# Nanobody substitutions at a ferredoxin interface

The target was ferredoxin from Alphaproteobacteria: MQHISPDMKSCIEACLACYSECLSTATGHCLQLGGKHVEPAHFKLMMACVEICRTSAHFMLIGTEHHKHTCRECAEICRQCAADCERIGDMESCVEACRRCAESCEQMAA

The starting nanobody, numbered sequentially along its chain, was: QVQLVESGGGLVQPGGSLRLSCAASGFKLRFYSMNWVRQPPGKGLEWVSDISFLFLTTTYVDSVEGRFTIIRDNDKKMVYLQMTSLKTEDTAVYYCAKDAPTPIRGVFDHEGQGTQVTVSS

Every structure and effect described here came from computer modelling of the complex, and none was measured.

## The CDR1 and CDR2 loops

The first mutant changed binder Tyr32 to Glu and Pro101 to Gln, and was predicted to impair binding severely. Tyr32 had hydrogen-bonded to target Glu96 and rested against Glu96 and Arg100, while Pro101 only grazed target Asp7. The mutant could not be placed reliably. Repulsion from Glu96 is plausible, but the two substitutions were not separated, and the starting design remained the template.

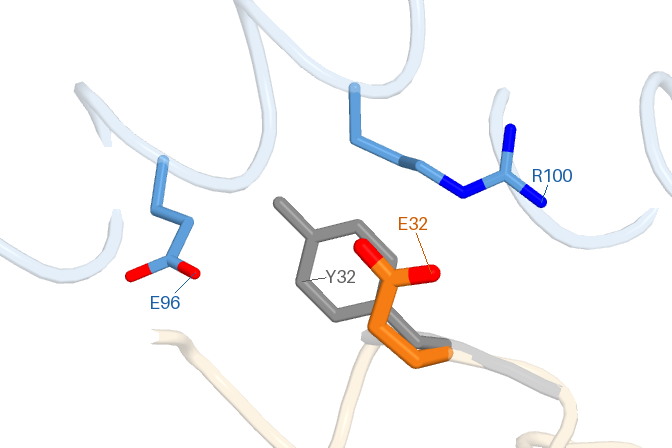
Binder Tyr32 to Glu, overlaid on the template pose near target Glu96 and Arg100, with the old side chain gray, the new one orange and target residues blue. Only one of the repeated predictions is pictured each time, with dashes for its possible hydrogen bonds; the discussion ignores those that don't recur across predictions.

Changing binder Phe31 to Asn diminished predicted binding. The ring had touched target Ala17, Glu21, Ser93, Glu96 and Ala97, and the residue made a backbone hydrogen bond to Arg100. No dependable pose emerged with Asn, which is probably too small and polar to cover a patch containing two alanines.

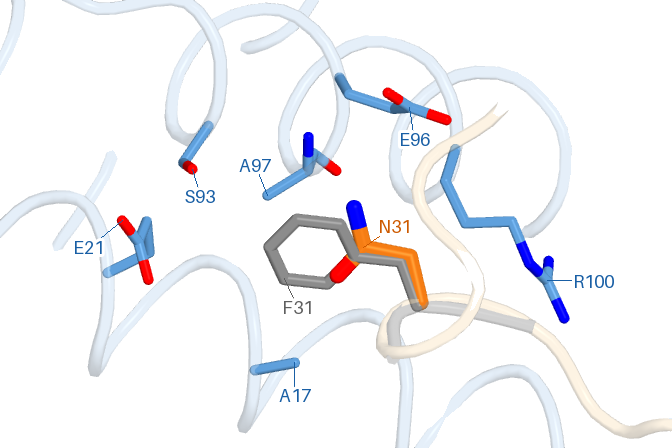
Binder Phe31 to Asn on the template pose, with target Ala17, Glu21, Ser93, Glu96, Ala97 and Arg100.

Binder Lys28 to Arg with Ser33 to His was predicted to impair binding. Lys28 had lain along target Glu92, Ser93 and Glu96, with a backbone hydrogen bond to Glu96, whereas Ser33 had no consistent partner. Arg preserves the charge, so the shape of either new side chain may have mattered, but the mutant's placement was too uncertain to tell.

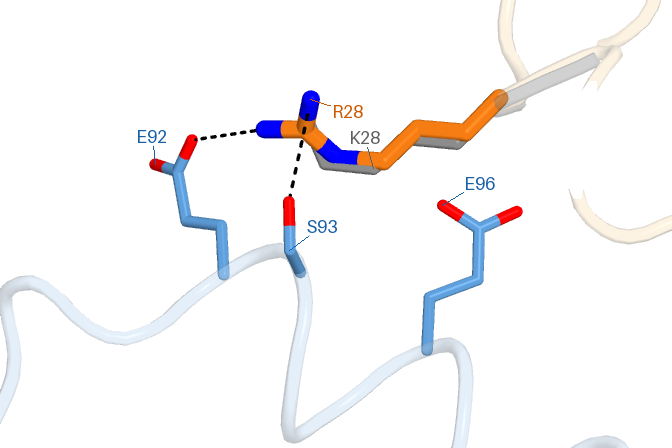
Binder Lys28 to Arg beside target Glu92, Ser93 and Glu96.

Pairing binder Tyr32 to Gly with Phe55 to Arg greatly diminished predicted binding. Gly removed the ring that met target Glu96 and Arg100, and Arg replaced the ring against target Glu13 and Leu16. The pose became uncertain, and either loss could have been responsible.

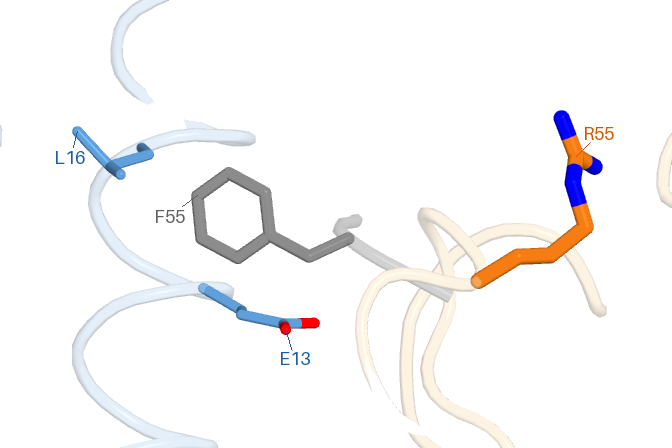
Binder Phe55 to Arg on the template pose, near target Glu13 and Leu16.

On its own, binder Leu54 to Gly was expected to impair binding sharply. Leu54 had contacted target Glu13 and Leu16 and made a backbone hydrogen bond to Glu13. The mutant had no reliable pose. Glycine offers no side chain for packing and frees the backbone, so it may have loosened CDR2 around Glu13.

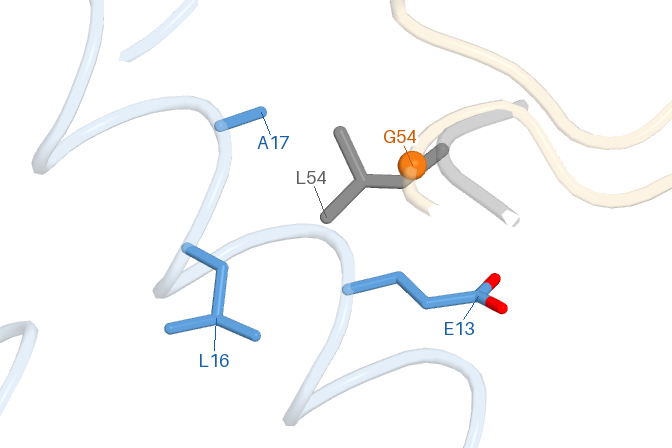
Binder Leu54 to Gly with target Glu13, Leu16 and Ala17.

## CDR3 and the surface around target Arg100

Binder Pro103 to Gly was predicted to improve binding, and this mutant became the template. The proline had made no lasting contact, while Gly103 brushed target Asp7, Ser10, Arg100 and Ser104. The larger changes were around target Arg100, which lost its salt bridge to binder Asp99 but gained contact with binder Phe53 and Pro101, plus a backbone hydrogen bond with Pro101. Removing the rigid proline probably let CDR3 settle differently against the helix.

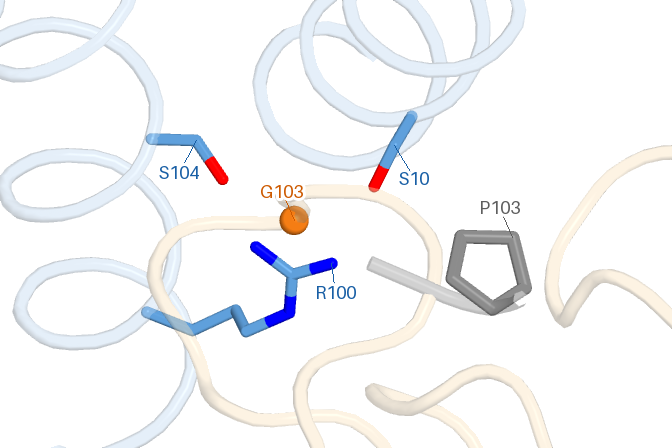
Binder Pro103 to Gly near target Ser10, Arg100 and Ser104, with the old binder overlaid on the new pose.

On the Gly103 template, binder Tyr32 to Gln plus Thr102 to Ile strongly diminished modelled binding. The nanobody adopted a different pose, in which Gln32 kept none of the tyrosine's hold on target Glu96 and Arg100. Thr102 had made a backbone hydrogen bond to target Ser104, whereas Ile102 leaned on Arg100. Either substitution could have driven the shift.

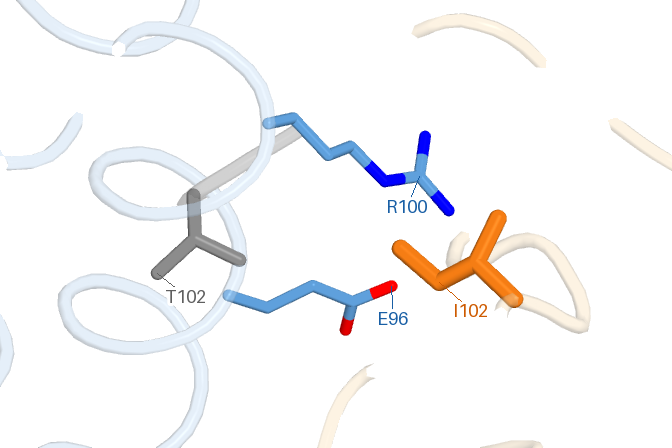
Binder Thr102 to Ile near target Glu96 and Arg100, with the old binder overlaid on the new pose.

## Along the target helix bearing Glu13

Predicted binding was badly impaired by changing binder Phe53 to Tyr. Phe53 had sat against target Glu13, Ala14 and Arg100, with a backbone hydrogen bond to Glu13, and the mutant could not be positioned with confidence. Tyr adds only a hydroxyl, which suggests that this site lacked either room or a partner for a polar tip.

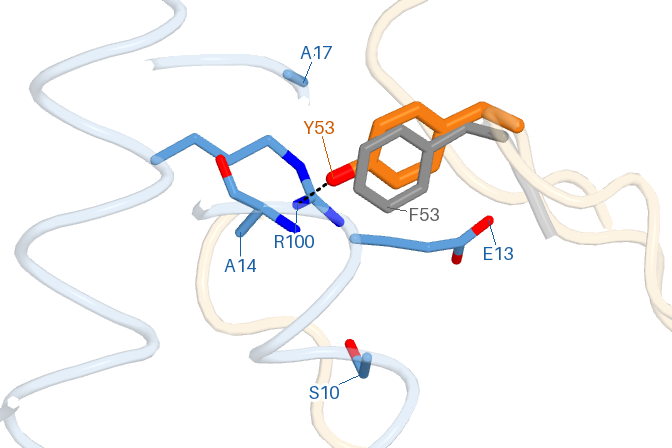
Binder Phe53 to Tyr among target Ser10, Glu13, Ala14, Ala17 and Arg100.

Binder Phe55 to Met together with Arg105 to Phe was predicted to diminish binding greatly. Met55 kept the ring's contacts with target Met1 and Glu13 and added a backbone hydrogen bond to Glu13, but no longer reached Leu16. Phe105, like Arg, touched target Pro6 and made a backbone hydrogen bond to Asp7. Elsewhere, binder Lys28 lost contact with target Ser93. Reduced hydrophobic cover or the loss of a positive charge near Asp7 could explain the result.

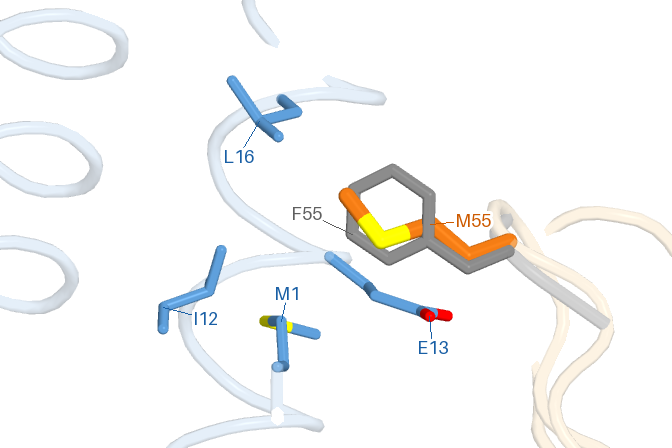
Binder Phe55 to Met with target Met1, Ile12, Glu13 and Leu16.

A mutant combining binder Tyr32 to Glu and Phe53 to Asn severely impaired computed binding. It removed two rings that had both touched target Arg100, one also meeting Glu96 and the other Glu13 and Ala14. No trustworthy pose remained, consistent with a need for aromatic packing here, although each substitution's share is unknown.

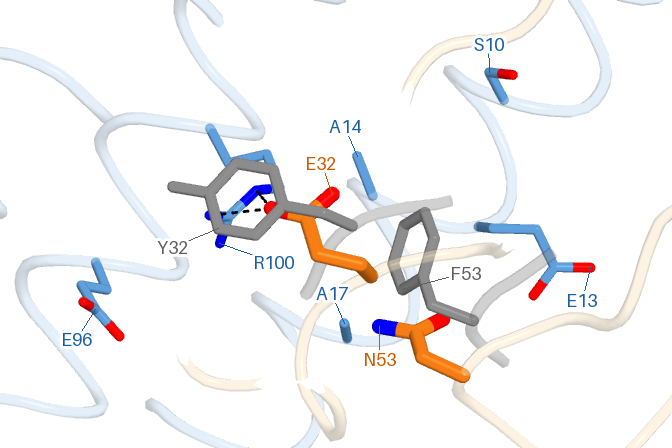
Binder Phe53 to Asn and Tyr32 to Glu with target Ser10, Glu13, Ala14, Ala17, Glu96 and Arg100.

Shortening binder Leu54 to Val was predicted to boost binding, and Val54 joined Gly103 in the template. Valine gave up target Leu16 but retained the contact and backbone hydrogen bond with Glu13, while binder Phe53 now reached target Ala17. Taken with the glycine result, this suggests that position 54 needed a side chain to support the loop more than it needed to reach Leu16. A compact, beta-branched residue may do that well.

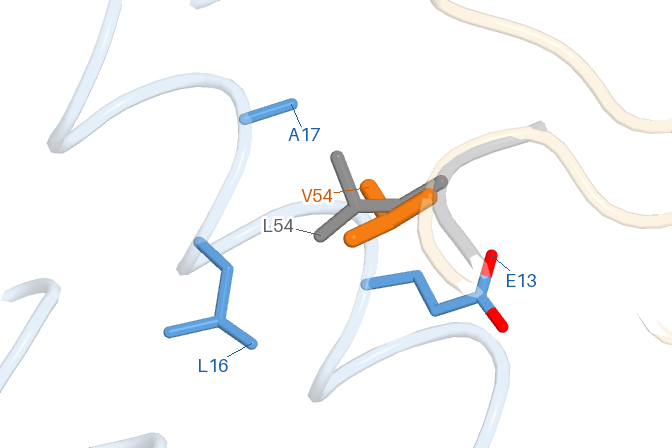
Binder Leu54 to Val beside target Glu13, Leu16 and Ala17.

## CDR1 and neighbouring loops across the target helices

Binder Phe31 to Asn, repeated on the Val54 template, was predicted to impair binding heavily. Phe31 had still spanned the patch from target Ala17 and Glu21 to Ser93, Glu96 and Ala97, and the pose was again unresolved without it. The changes in the other loops evidently did not make this ring dispensable.

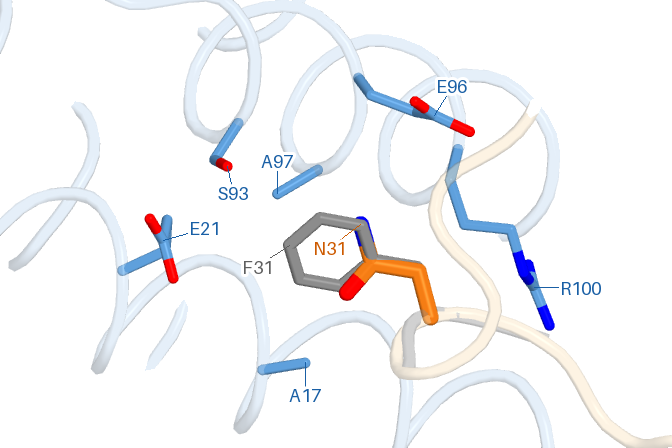
Binder Phe31 to Asn overlaid on the template pose, facing target Ala17, Glu21, Ser93, Glu96, Ala97 and Arg100.

Binder Lys28 to Phe with Arg30 to Lys improved predicted binding, and both were carried into the template. Lys28 had by then been touching target Ser93 and Glu96. Phe28 covered these and Glu92, and preserved the backbone hydrogen bond to Glu96. Lys30 kept the salt bridge to target Glu21 but lost arginine's hydrogen bond to Ser93. The broad ring may have suited the helix surface, though neither substitution was tested alone.

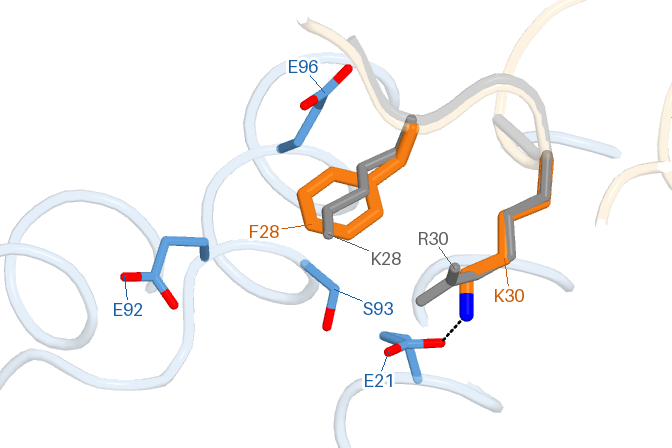
Binder Lys28 to Phe and Arg30 to Lys with target Glu21, Glu92, Ser93 and Glu96.

Changing binder Thr102 to Ser left predicted binding about the same, so the template kept Thr. Both residues made the backbone hydrogen bond to target Ser104, which apparently did not need threonine's methyl group. A new contact between binder Thr57 and target Lys9 brought no clear benefit.

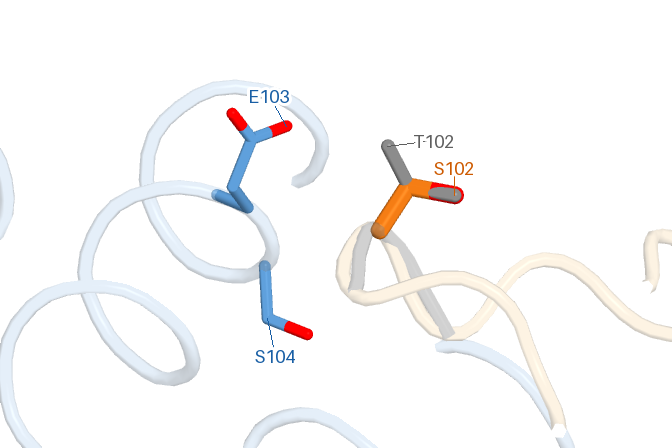
Binder Thr102 to Ser beside target Glu103 and Ser104.

Binder Phe31 to Tyr made little difference to modelled binding and was not adopted. The ring still covered target Ala17, Glu96 and Ala97, and Tyr added hydrogen bonds to Glu21 and Ser93. However, binder Phe53 lost target Ala17, and binder Pro101 stopped resting against target Arg100. The gains and losses may have cancelled out.

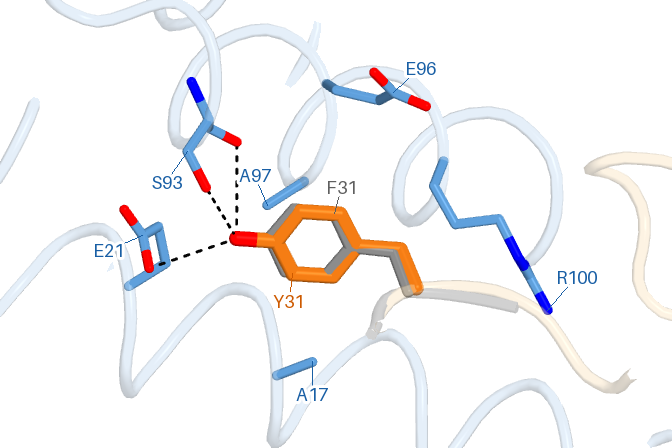
Binder Phe31 to Tyr among target Ala17, Glu21, Ser93, Glu96, Ala97 and Arg100.

Combining binder Phe31 to Tyr with Phe53 to Trp was expected to diminish binding drastically. The original rings had shared target Ala17, with Phe53 also against Glu13 and Ala14, and the mutant yielded no convincing pose. Because Tyr31 alone was tolerated, the bulky Trp53 is the likelier cause, by itself or through crowding with Tyr31.

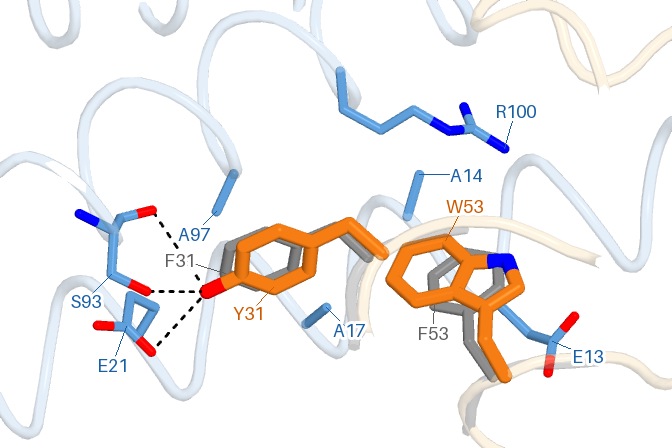
Binder Phe31 to Tyr and Phe53 to Trp with target Glu13, Ala14, Ala17, Glu21, Ser93, Ala97 and Arg100.

Predicted binding was essentially unchanged by binder Tyr32 to Phe, and Tyr stayed in the template. Phe lost the hydrogen bond to target Glu96 but still lay against Glu96 and Arg100. The ring therefore seemed to matter more than its hydroxyl.

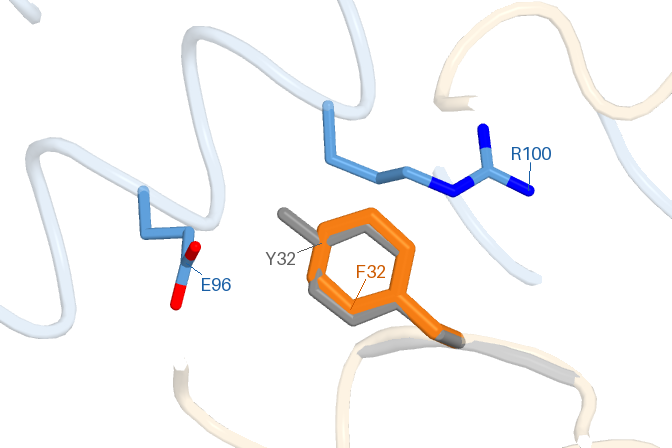
Binder Tyr32 to Phe beside target Glu96 and Arg100.

Binder Ser33 to Ala was roughly neutral for computed binding and was not retained. Neither residue consistently touched the target. Binder Phe55 gained a backbone hydrogen bond to target Glu13, without an evident net effect.

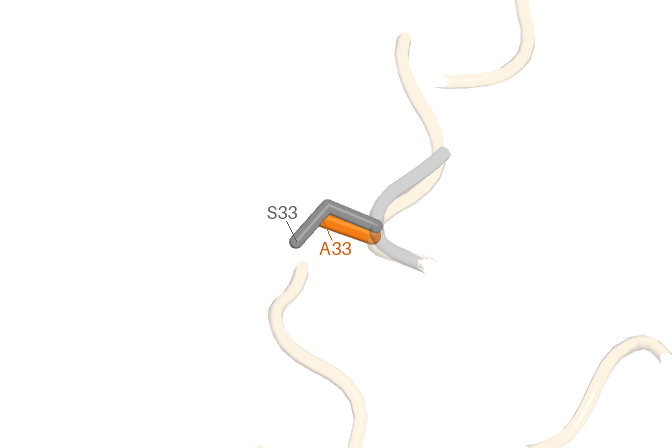
Binder Ser33 to Ala, with no target residue near enough to draw.

Changing binder Phe27 to Asn was predicted to impair binding severely. Phe27 had only skimmed target Glu96 and Asn27 made no persistent contact, so direct contacts hardly explain the size of the effect. However, binder Phe28 lost its backbone hydrogen bond to Glu96, and binder Phe55 lost contact with target Ile12. Phe27 may have held CDR1 in shape from within the nanobody.

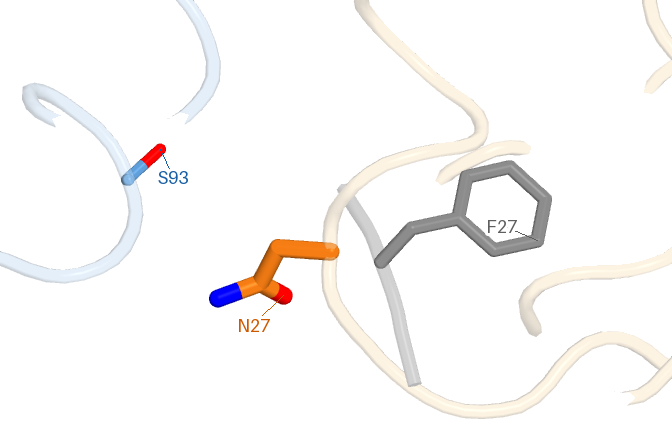
Binder Phe27 to Asn near target Ser93, with the old binder overlaid on the new pose.

## The whole interface

The best design carried Lys28 to Phe, Arg30 to Lys, Leu54 to Val and Pro103 to Gly, which together were predicted to improve binding greatly over the start, with a confidently modelled interface.

Its sequence was: QVQLVESGGGLVQPGGSLRLSCAASGFFLKFYSMNWVRQPPGKGLEWVSDISFVFLTTTYVDSVEGRFTIIRDNDKKMVYLQMTSLKTEDTAVYYCAKDAPTGIRGVFDHEGQGTQVTVSS

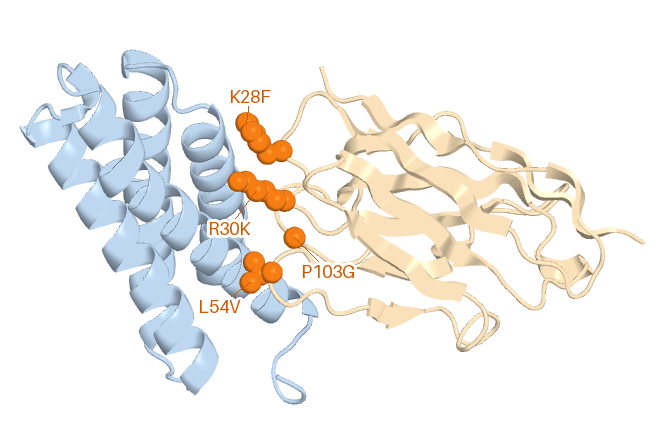
The final complex, with the target pale blue, the binder pale orange and side chains that differ from the start as orange spheres.

For this target, the predictions favor aromatic rings laid across its helices. That means Phe or Tyr at binder position 31 over target Ala17 and Ala97, either ring at 32 against Glu96 and Arg100, and Phe at 53 against Glu13, Ala14 and Ala17. They also favor the pairing of binder Phe28, along target Glu92, Ser93 and Glu96, with binder Lys30, whose positive charge meets target Glu21.

Around target Glu13, the preferred arrangement has hydrogen bonds from binder Ser52 and the CDR2 backbone, a compact Val54, and Phe55 covering target Met1, Ile12 and Leu16. In CDR3, the predictions favor a flexible Gly103, alongside backbone hydrogen bonds from binder positions 101, 102 and 105 to target Arg100, Ser104 and Asp7.

In the binder, they argue against Asn at 27 or 31, Gly at 54, and Tyr or probably Trp at 53. Nonaromatic residues at 32 and replacements of Phe55 or Arg105 also look risky, although that evidence came only from double mutants.